Client: The target is the mRNA interferase MazF from Gammaproteobacteria.

Target sequence: MSRYIPARGDIIYIDFDPAMGREIQKRRPALVVSDQLLSRLTGFVLVCPITSTIRGNNAEVAIDGDIIRGVAISIQLKSLDYRERNIEFVEKADQTVVETMSMLLQELVAV

Starting nanobody: EVQLVESGGGLVQPGGSLRLSCAASGFAFSLYGMSWVRQAPGKGLEWIGRITTTGRTKYNPSLQSLVTISRDNSKNTLYLQMNSLRAEDTATYYCAREKPGDGPGFDYWGQGTTVTVSS

Computed backbone of the complex, before any changes:
């Protein structure tokens, strides 16, 4: 059985624990923002967790899929070992969601 | 506080068209999917369709040729365009905010606007 390799734009479930403080916790949906090749080569995935708690701030990007609805949180971007965290594919996000999150993350790390 | 206020209902002749509006306030409208639902006199609720935060629509298959849902996030307004109306489309029309989280559901509803299709 081939192993799922996460690709940019996938909405997934993944285990976030262990986590500390105000970090996202438990098994939650997340938006994959890293390229599939990165994940294949390294065993890691970069994700933004998705929450149903919508605060309306500028770190949030709307997720309104067929299954998962809420906001992806740019400032909780995480690198996770997806092979150890029970990753599960749910659906693809709209391309506009992926573009919006990518632009926001670029702004967060730009010099 | 979350408010949804429908308008644009009234009397229309068979074969006519009507555009309903839903004014939203008290929440970040652009972050929520929205639906239209109707209730004919003496009948249950009938889901008309939804529009996502990115503007994609899905409709009740029985109504999809008659209705178009759109939204204007700059005006916090949801729209329902109805064409080729028949007496069976007489109903109270509600807008509803889709609940975040897994699966379908609505957490806030408007009070509705009544459409009567009659000669």
């Amino acid at each position: 059985m081939s192993r799922y390799i996460p690709a940019r734009g996938d909405i997934i479930y993944i285990d976030f624990d262990p986590a500390m403080g105000r970090e996202i916790q438990k098994r939650r949906p997340a938006l994959v923002v890293s390229d599939q090749l990165l994940s294949r080569l390294t065993g890691f995935v970069l994700v933004c967790p998705i929450t149903s708690t919508i605060r309306g701030n500028n770190a949030e990007v709307a997720i309104d899929g067929d299954i998962i609805r809420g906001v992806a949180i740019s400032i909780q971007l995480k690198s996770l070992d997806y092979r150890e965290r029970n990753i599960e594919f749910v659906e693809k996000a709209d391309q506009t969601v992926v573009e919006t999150m990518s632009m926001l993350l670029q702004e967060l790390v730009a010099v | 506080e979350v408010q949804l206020v429908e308008s644009g209902g009234g009397l229309v002749q068979p074969g006519g068209s009507l555009r309903l509006s839903c004014a939203a306030s008290g929440f970040a409208f652009s972050l929520y999917g929205m639906s239209w639902v109707r209730q004919a006199p003496g009948k249950g609720l009938e889901w008309i369709g939804r529009i996502t935060t990115t503007g994609r629509t899905k409709y009740n298959p029985s109504l999809q040729s008659l209705v178009t849902i759109s939204r204007d996030n700059s005006k916090n307004t949801l729209y329902l365009q109805m064409n080729s109306l028949r007496a069976e489309d007489t109903a109270t029309y509600y807008c509803a905010r889709e609940k975040p989280g897994d699966g379908p559901g609505f957490d806030y509803w408007g009070q509705g606007t009544t459409v009567t299709v009659s000669s």

Consultant: All structures and binding effects here are computed predictions, not measurements.

Client: Numbering each chain sequentially, is the binder change Y32L an upgrade or a downgrade?

Consultant: A predicted downgrade. Tyr32 in CDR1 rests against the target's Ile54. Leucine is also hydrophobic, but the variant has no reliable modelled placement, so its contacts are unknown. The starting design stays.

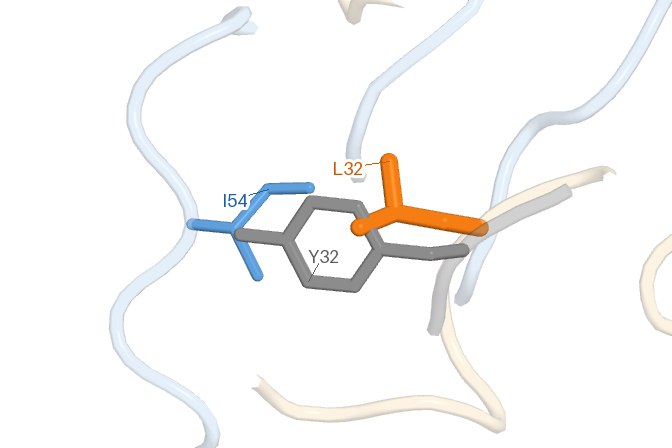
Y32L beside target Ile54, with the old side chain gray, the new one orange and the target's residues blue. Each close-up shows one of several predicted models, with close polar atoms joined by dashes; the text goes by what most predictions agree on, which may be fewer bonds.

Client: Explain briefly how L31I changes binding.

Consultant: It erodes predicted binding and is dropped. Leu31 in CDR1 lies against the target's Ile54 and Ala62. Isoleucine branches closer to the backbone and may fit less well, though the modelled complex is too uncertain to show this.

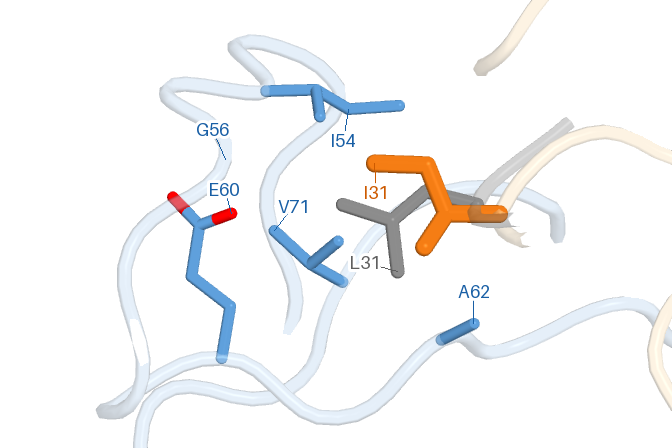
L31I with target Ile54, Ala62 and their neighbors.

Client: Does L31F reduce the binder's hold?

Consultant: No, the predicted hold becomes firmer. Phe31 keeps the contacts with target Ile54 and Ala62 and also reaches Gly56, Glu60 and Val71. The broad ring seems to fill a patch that leucine only partly covers. This becomes the best design so far.

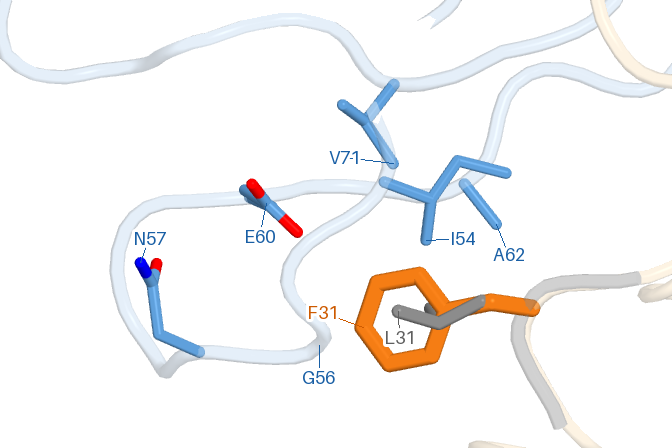
L31F among target Ile54, Gly56, Glu60, Ala62 and Val71.

Client: Say whether adding G103Y raises binding.

Consultant: It doesn't; predicted binding is flat. Gly103 in CDR3 only grazes the target's Ile67 and Arg69, and tyrosine finds no lasting contact for its added bulk. Glycine stays.

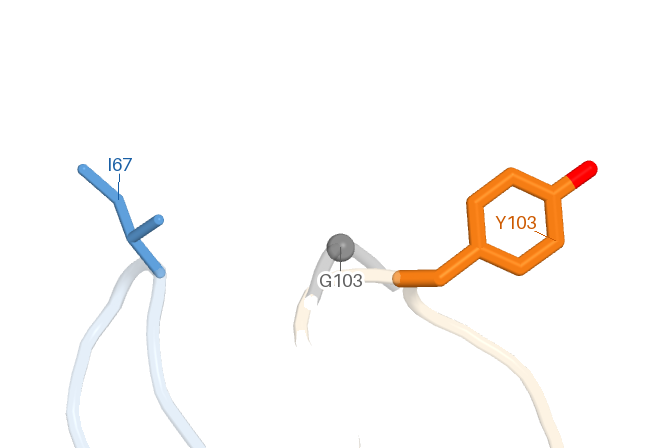
G103Y near target Ile67.

Client: Is Y32I an upgrade or a downgrade?

Consultant: A downgrade in the predictions, so Tyr32 stays. Isoleucine still meets the target's Ile54, which suggests that hydrophobic contact alone is not enough and that tyrosine's size or flat shape matters.

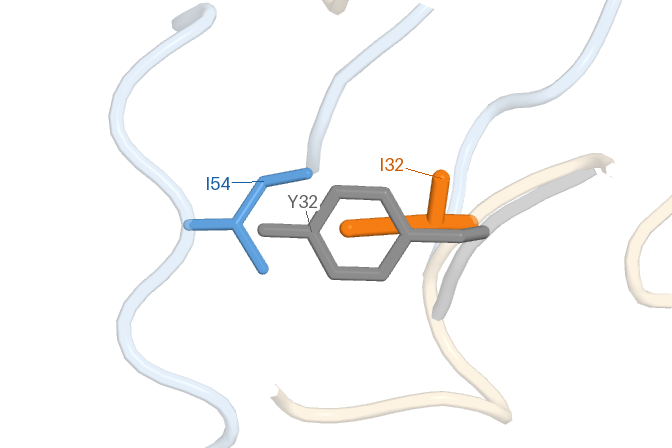
Y32I beside target Ile54.

Client: How does R50Q change binding?

Consultant: It sharply erodes predicted binding. Arg50 in CDR2 forms a salt bridge with the target's Asp64, despite lying near the target's positive Arg69. Neutral glutamine cannot supply that charge pairing, and the variant has no dependable placement. Arginine stays.

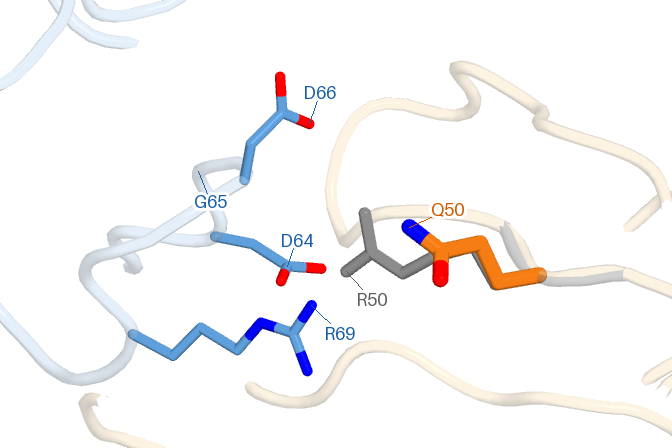
R50Q laid onto the earlier design's pose, with target Asp64, Asp66 and Arg69.

Client: Does R50Y reduce the hold?

Consultant: Yes, the predicted hold is greatly reduced, and the change is dropped. How this variant would sit is unclear. Tyrosine can donate a hydrogen bond, but that probably cannot replace a positive charge facing the target's Asp64.

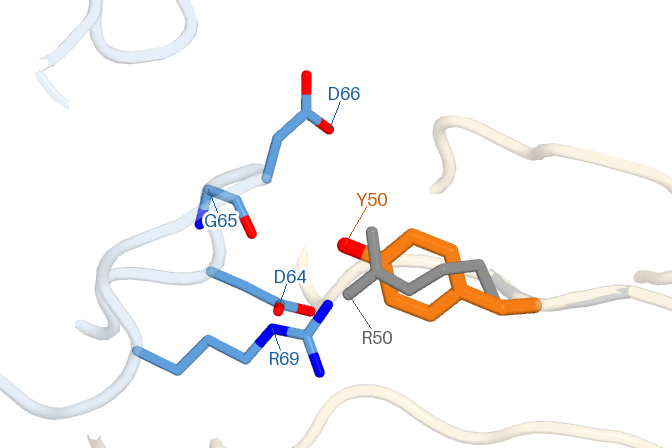
R50Y superimposed on the earlier design's pose, with target Asp64, Asp66 and Arg69.

Client: Does G101L raise binding?

Consultant: It doesn't; it lowers predicted binding. Gly101 in CDR3 makes a backbone-to-backbone hydrogen bond with the target's Arg69. Leucine keeps it and adds contact with target Ser52, but the binder's neighboring Asp102 loses its hydrogen bond to target Tyr13. A side chain here may distort the loop, and Gly101 stays.

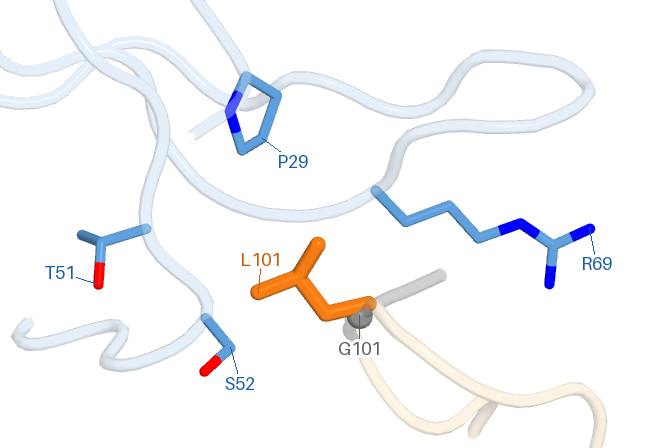
G101L with target Pro29, Thr51, Ser52 and Arg69.

Client: Is Y32D an upgrade or a downgrade?

Consultant: A large predicted downgrade, so tyrosine stays again. The modelled complex is unreliable, but a short, charged aspartate is plausibly a poor substitute for a ring against the target's nonpolar Ile54.

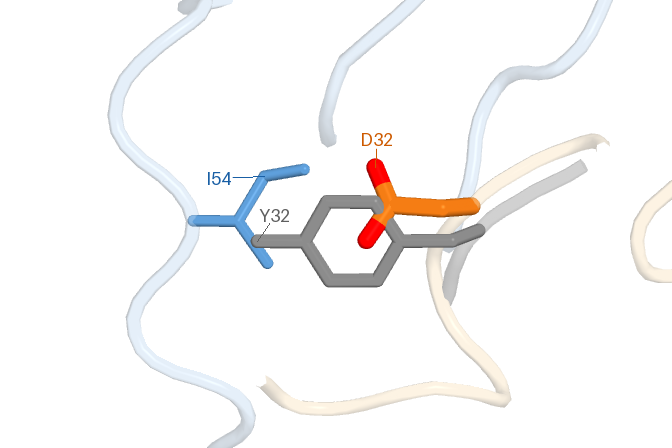
Y32D beside target Ile54.

Client: Explain what R50W does to binding.

Consultant: It severely erodes predicted binding and is rejected. No trustworthy placement emerges. Glutamine, tyrosine and tryptophan differ widely in shape, yet none can form a salt bridge with target Asp64, which points to arginine's charge as the likely requirement.

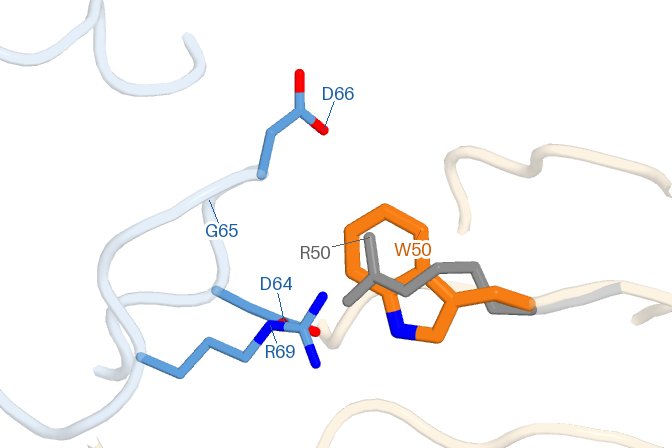
R50W laid onto the earlier design's pose, with target Asp64, Asp66 and Arg69.

Client: Does D102E loosen the hold?

Consultant: No, the hold is predicted to tighten. Glu102 in CDR3 preserves aspartate's hydrogen bond to the target's Tyr13 and also leans on Ile68. Its extra methylene may give better reach with the same charge. The best design so far is now L31F/D102E.

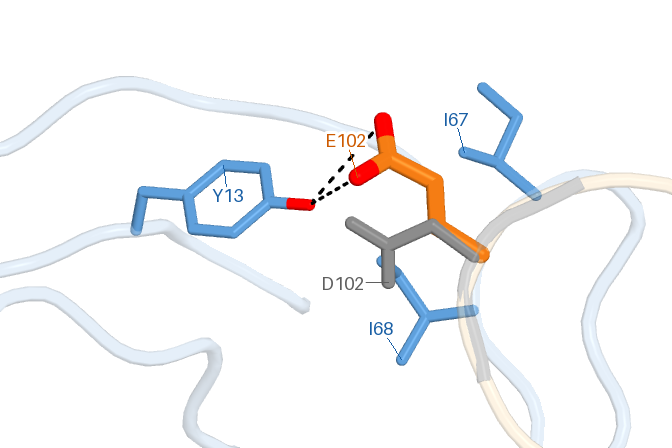
D102E with target Tyr13, Ile67 and Ile68.

Client: Say whether E102V raises binding from there.

Consultant: It doesn't; computed binding is about level. Valine gives up the hydrogen bond and only brushes the target's Tyr13, Ile67 and Ile68. The contacts don't explain why that costs so little. Glu102 stays.

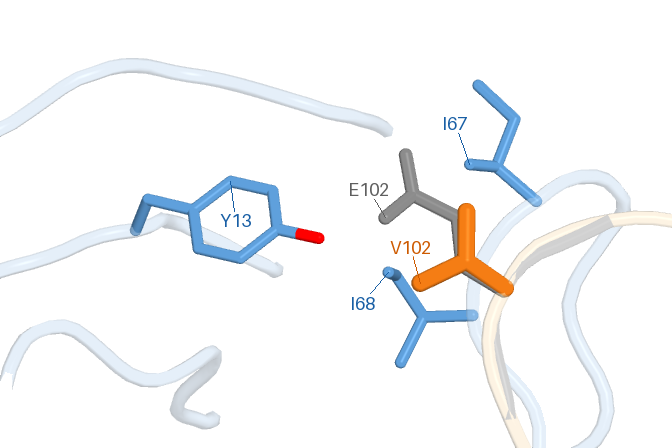
E102V with target Tyr13, Ile67 and Ile68.

Client: Is I51V an upgrade or a downgrade?

Consultant: Neither; this step is a predicted sideways move. Either residue at this CDR2 position makes only glancing contact with the target's Asp64. The binder's Gly33 loses its backbone hydrogen bond to that aspartate, without evident cost. Ile51 stays.

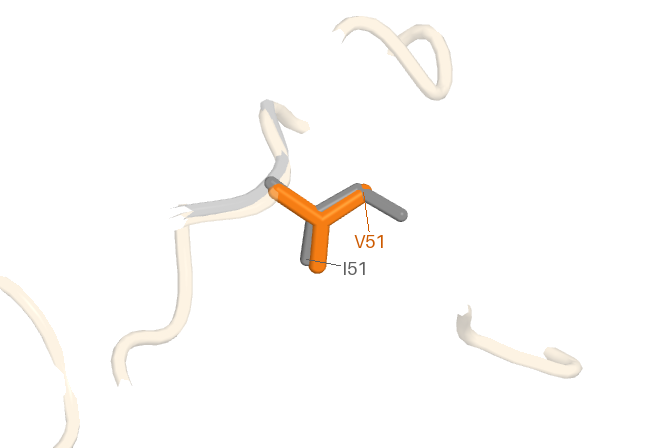
I51V, with no target residue close enough to be drawn.

Client: How does F31I change binding?

Consultant: It erodes predicted binding heavily. Isoleucine retains the target's Ile54 and Ala62 but no longer reaches Gly56, Glu60 or Val71. That supports the idea that the ring's wider coverage is what counts, and Phe31 stays.

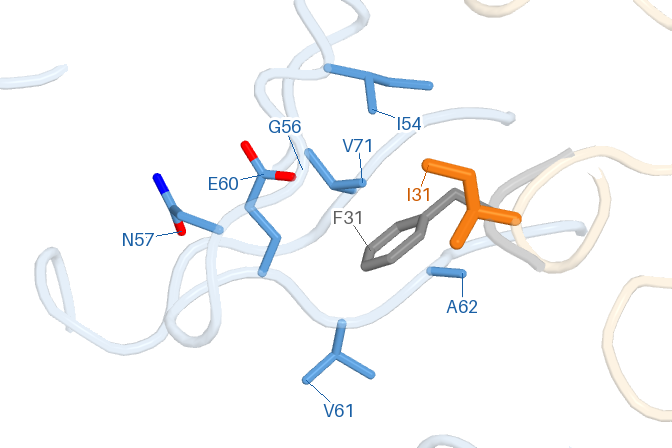
F31I among target Ile54, Gly56, Glu60, Ala62 and Val71.

Client: Does E98D reduce the hold?

Consultant: No, the modelled hold becomes firmer. Glu98 in CDR3 forms a salt bridge with the target's Arg69 but also sits close to its negative Asp64. The shorter aspartate keeps the bridge without that close approach, probably easing repulsion. The best design so far becomes L31F/E98D/D102E.

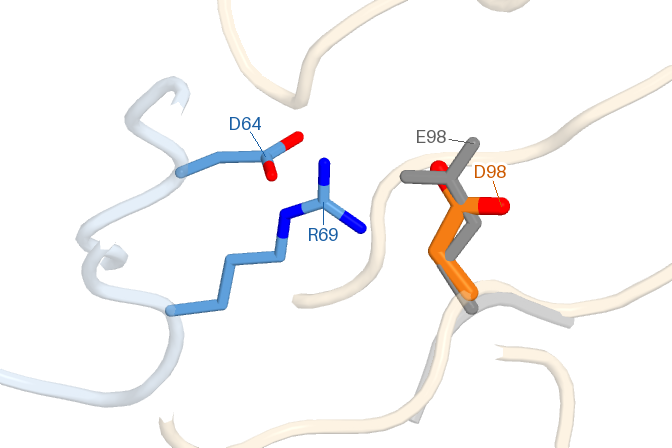
E98D with target Asp64 and Arg69.

Client: Say whether R56H raises binding.

Consultant: It doesn't; predicted binding is flat. In CDR2, Arg56's salt bridge to the target's Asp94 gives way to a hydrogen bond from histidine. The binder's Thr54 meanwhile trades its hydrogen bond to Asp94 for contact with target Thr96. This region seems to accept several arrangements, and Arg56 stays.

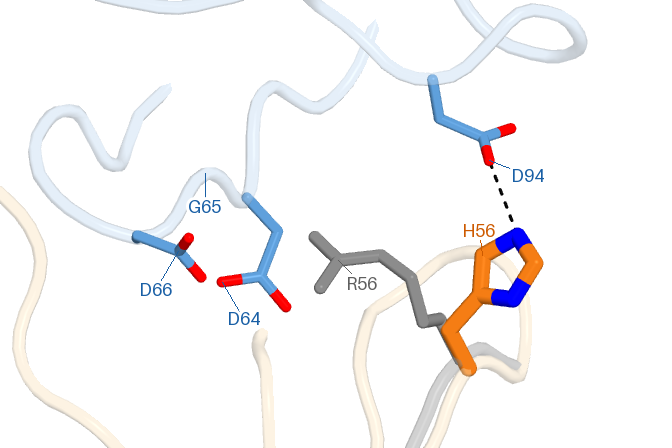
R56H with target Asp64, Gly65, Asp66 and Asp94.

Client: Is S30R an upgrade or a downgrade?

Consultant: Neither, by the predictions. Ser30 in CDR1 skims the target's Ala62, and arginine merely skims Gly56 as well, with no salt bridge for its new charge. Serine stays.

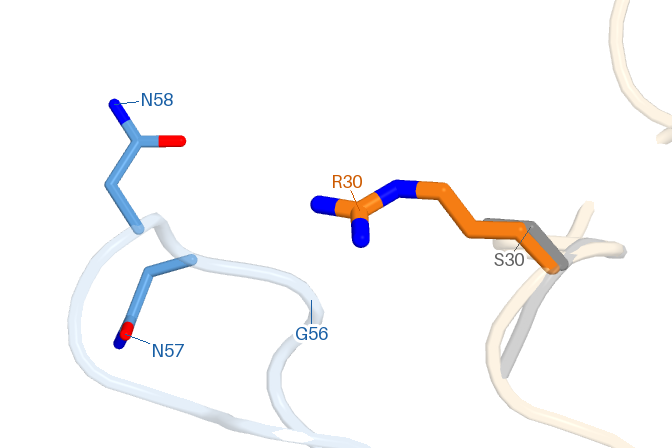
S30R near target Gly56, Asn57 and Asn58.

Client: How does G101L change binding with Asp98 and Glu102 in the binder?

Consultant: It erodes predicted binding steeply, more than in the earlier step. This time the backbone hydrogen bond to the target's Arg69 is lost, and leucine hardly meets either Arg69 or Ser52. The loop probably needs glycine's small size or flexibility, and Gly101 stays.

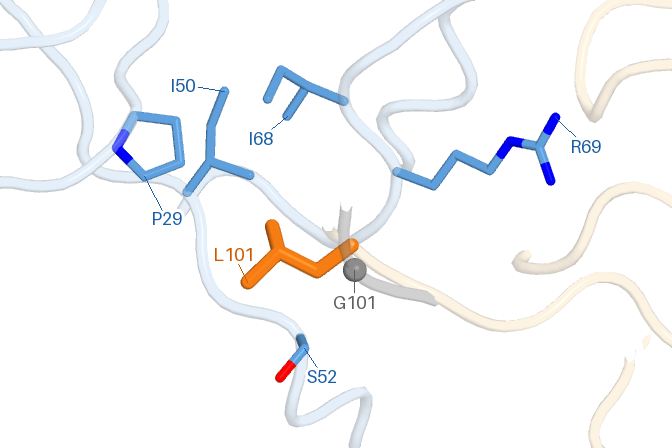
G101L with target Pro29, Ile50, Ser52, Ile68 and Arg69.

Client: Does T54E weaken the hold?

Consultant: No, the predicted hold is essentially unaffected. Thr54 in CDR2 hydrogen-bonds to the target's Asp94, whereas glutamate lies against Asp94 and the helix residue Val97. The added contact may offset the lost bond and the nearby like charge. Threonine stays.

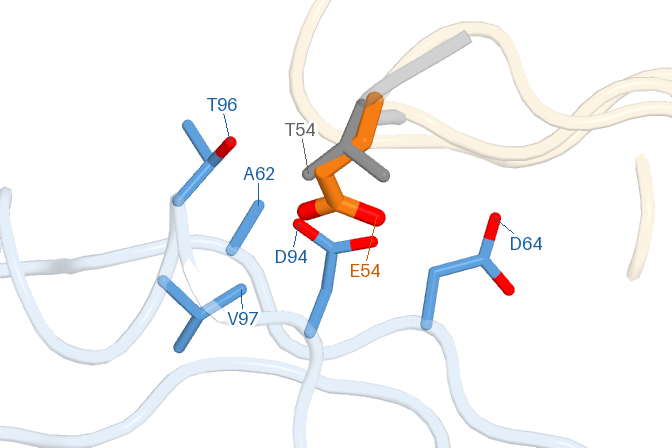
T54E with target Asp94, Thr96 and Val97.

Client: Which design ranks highest overall?

Consultant: L31F/E98D/D102E, which is predicted to bind far better than the start and has a confidently modelled interface.

Its sequence: EVQLVESGGGLVQPGGSLRLSCAASGFAFSFYGMSWVRQAPGKGLEWIGRITTTGRTKYNPSLQSLVTISRDNSKNTLYLQMNSLRAEDTATYYCARDKPGEGPGFDYWGQGTTVTVSS

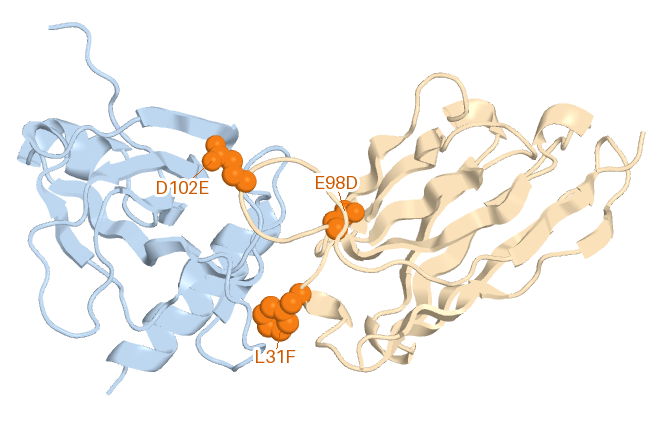
The whole final complex, with the target pale blue, the binder pale orange and the L31F/E98D/D102E side chains as orange spheres.

Client: What does this target want from a binder?

Consultant: In CDR1, the predictions favor aromatic side chains over the patch around target Ile54: Phe31 for broad coverage, with Tyr32 beside it. They also favor matched charges, with binder Arg50 facing target Asp64 and a short acid, Asp98, facing target Arg69. That same Asp64 is surrounded by the binder's Gly33, Thr52 and Thr53. Binder Lys58 pairs with target Asp66, and binder Pro100 rests on target Ser52 and Ile54, though no change tests these supporting residues.

In CDR3, they favor Gly101, whose backbone bonds to target Arg69. Gly103 makes a similar bond to target Ile67 in the final model. At binder position 102, glutamate ranks above aspartate, but valine does about as well as glutamate and the Ile68 contact is absent from the final model, so the reason is uncertain.

The changes to avoid are aliphatic residues at binder positions 31 and 32, an acid at 32, neutral replacements for Arg50 and bulk at 101. Those tried at 30, 51, 54, 56 and 103 make little predicted difference.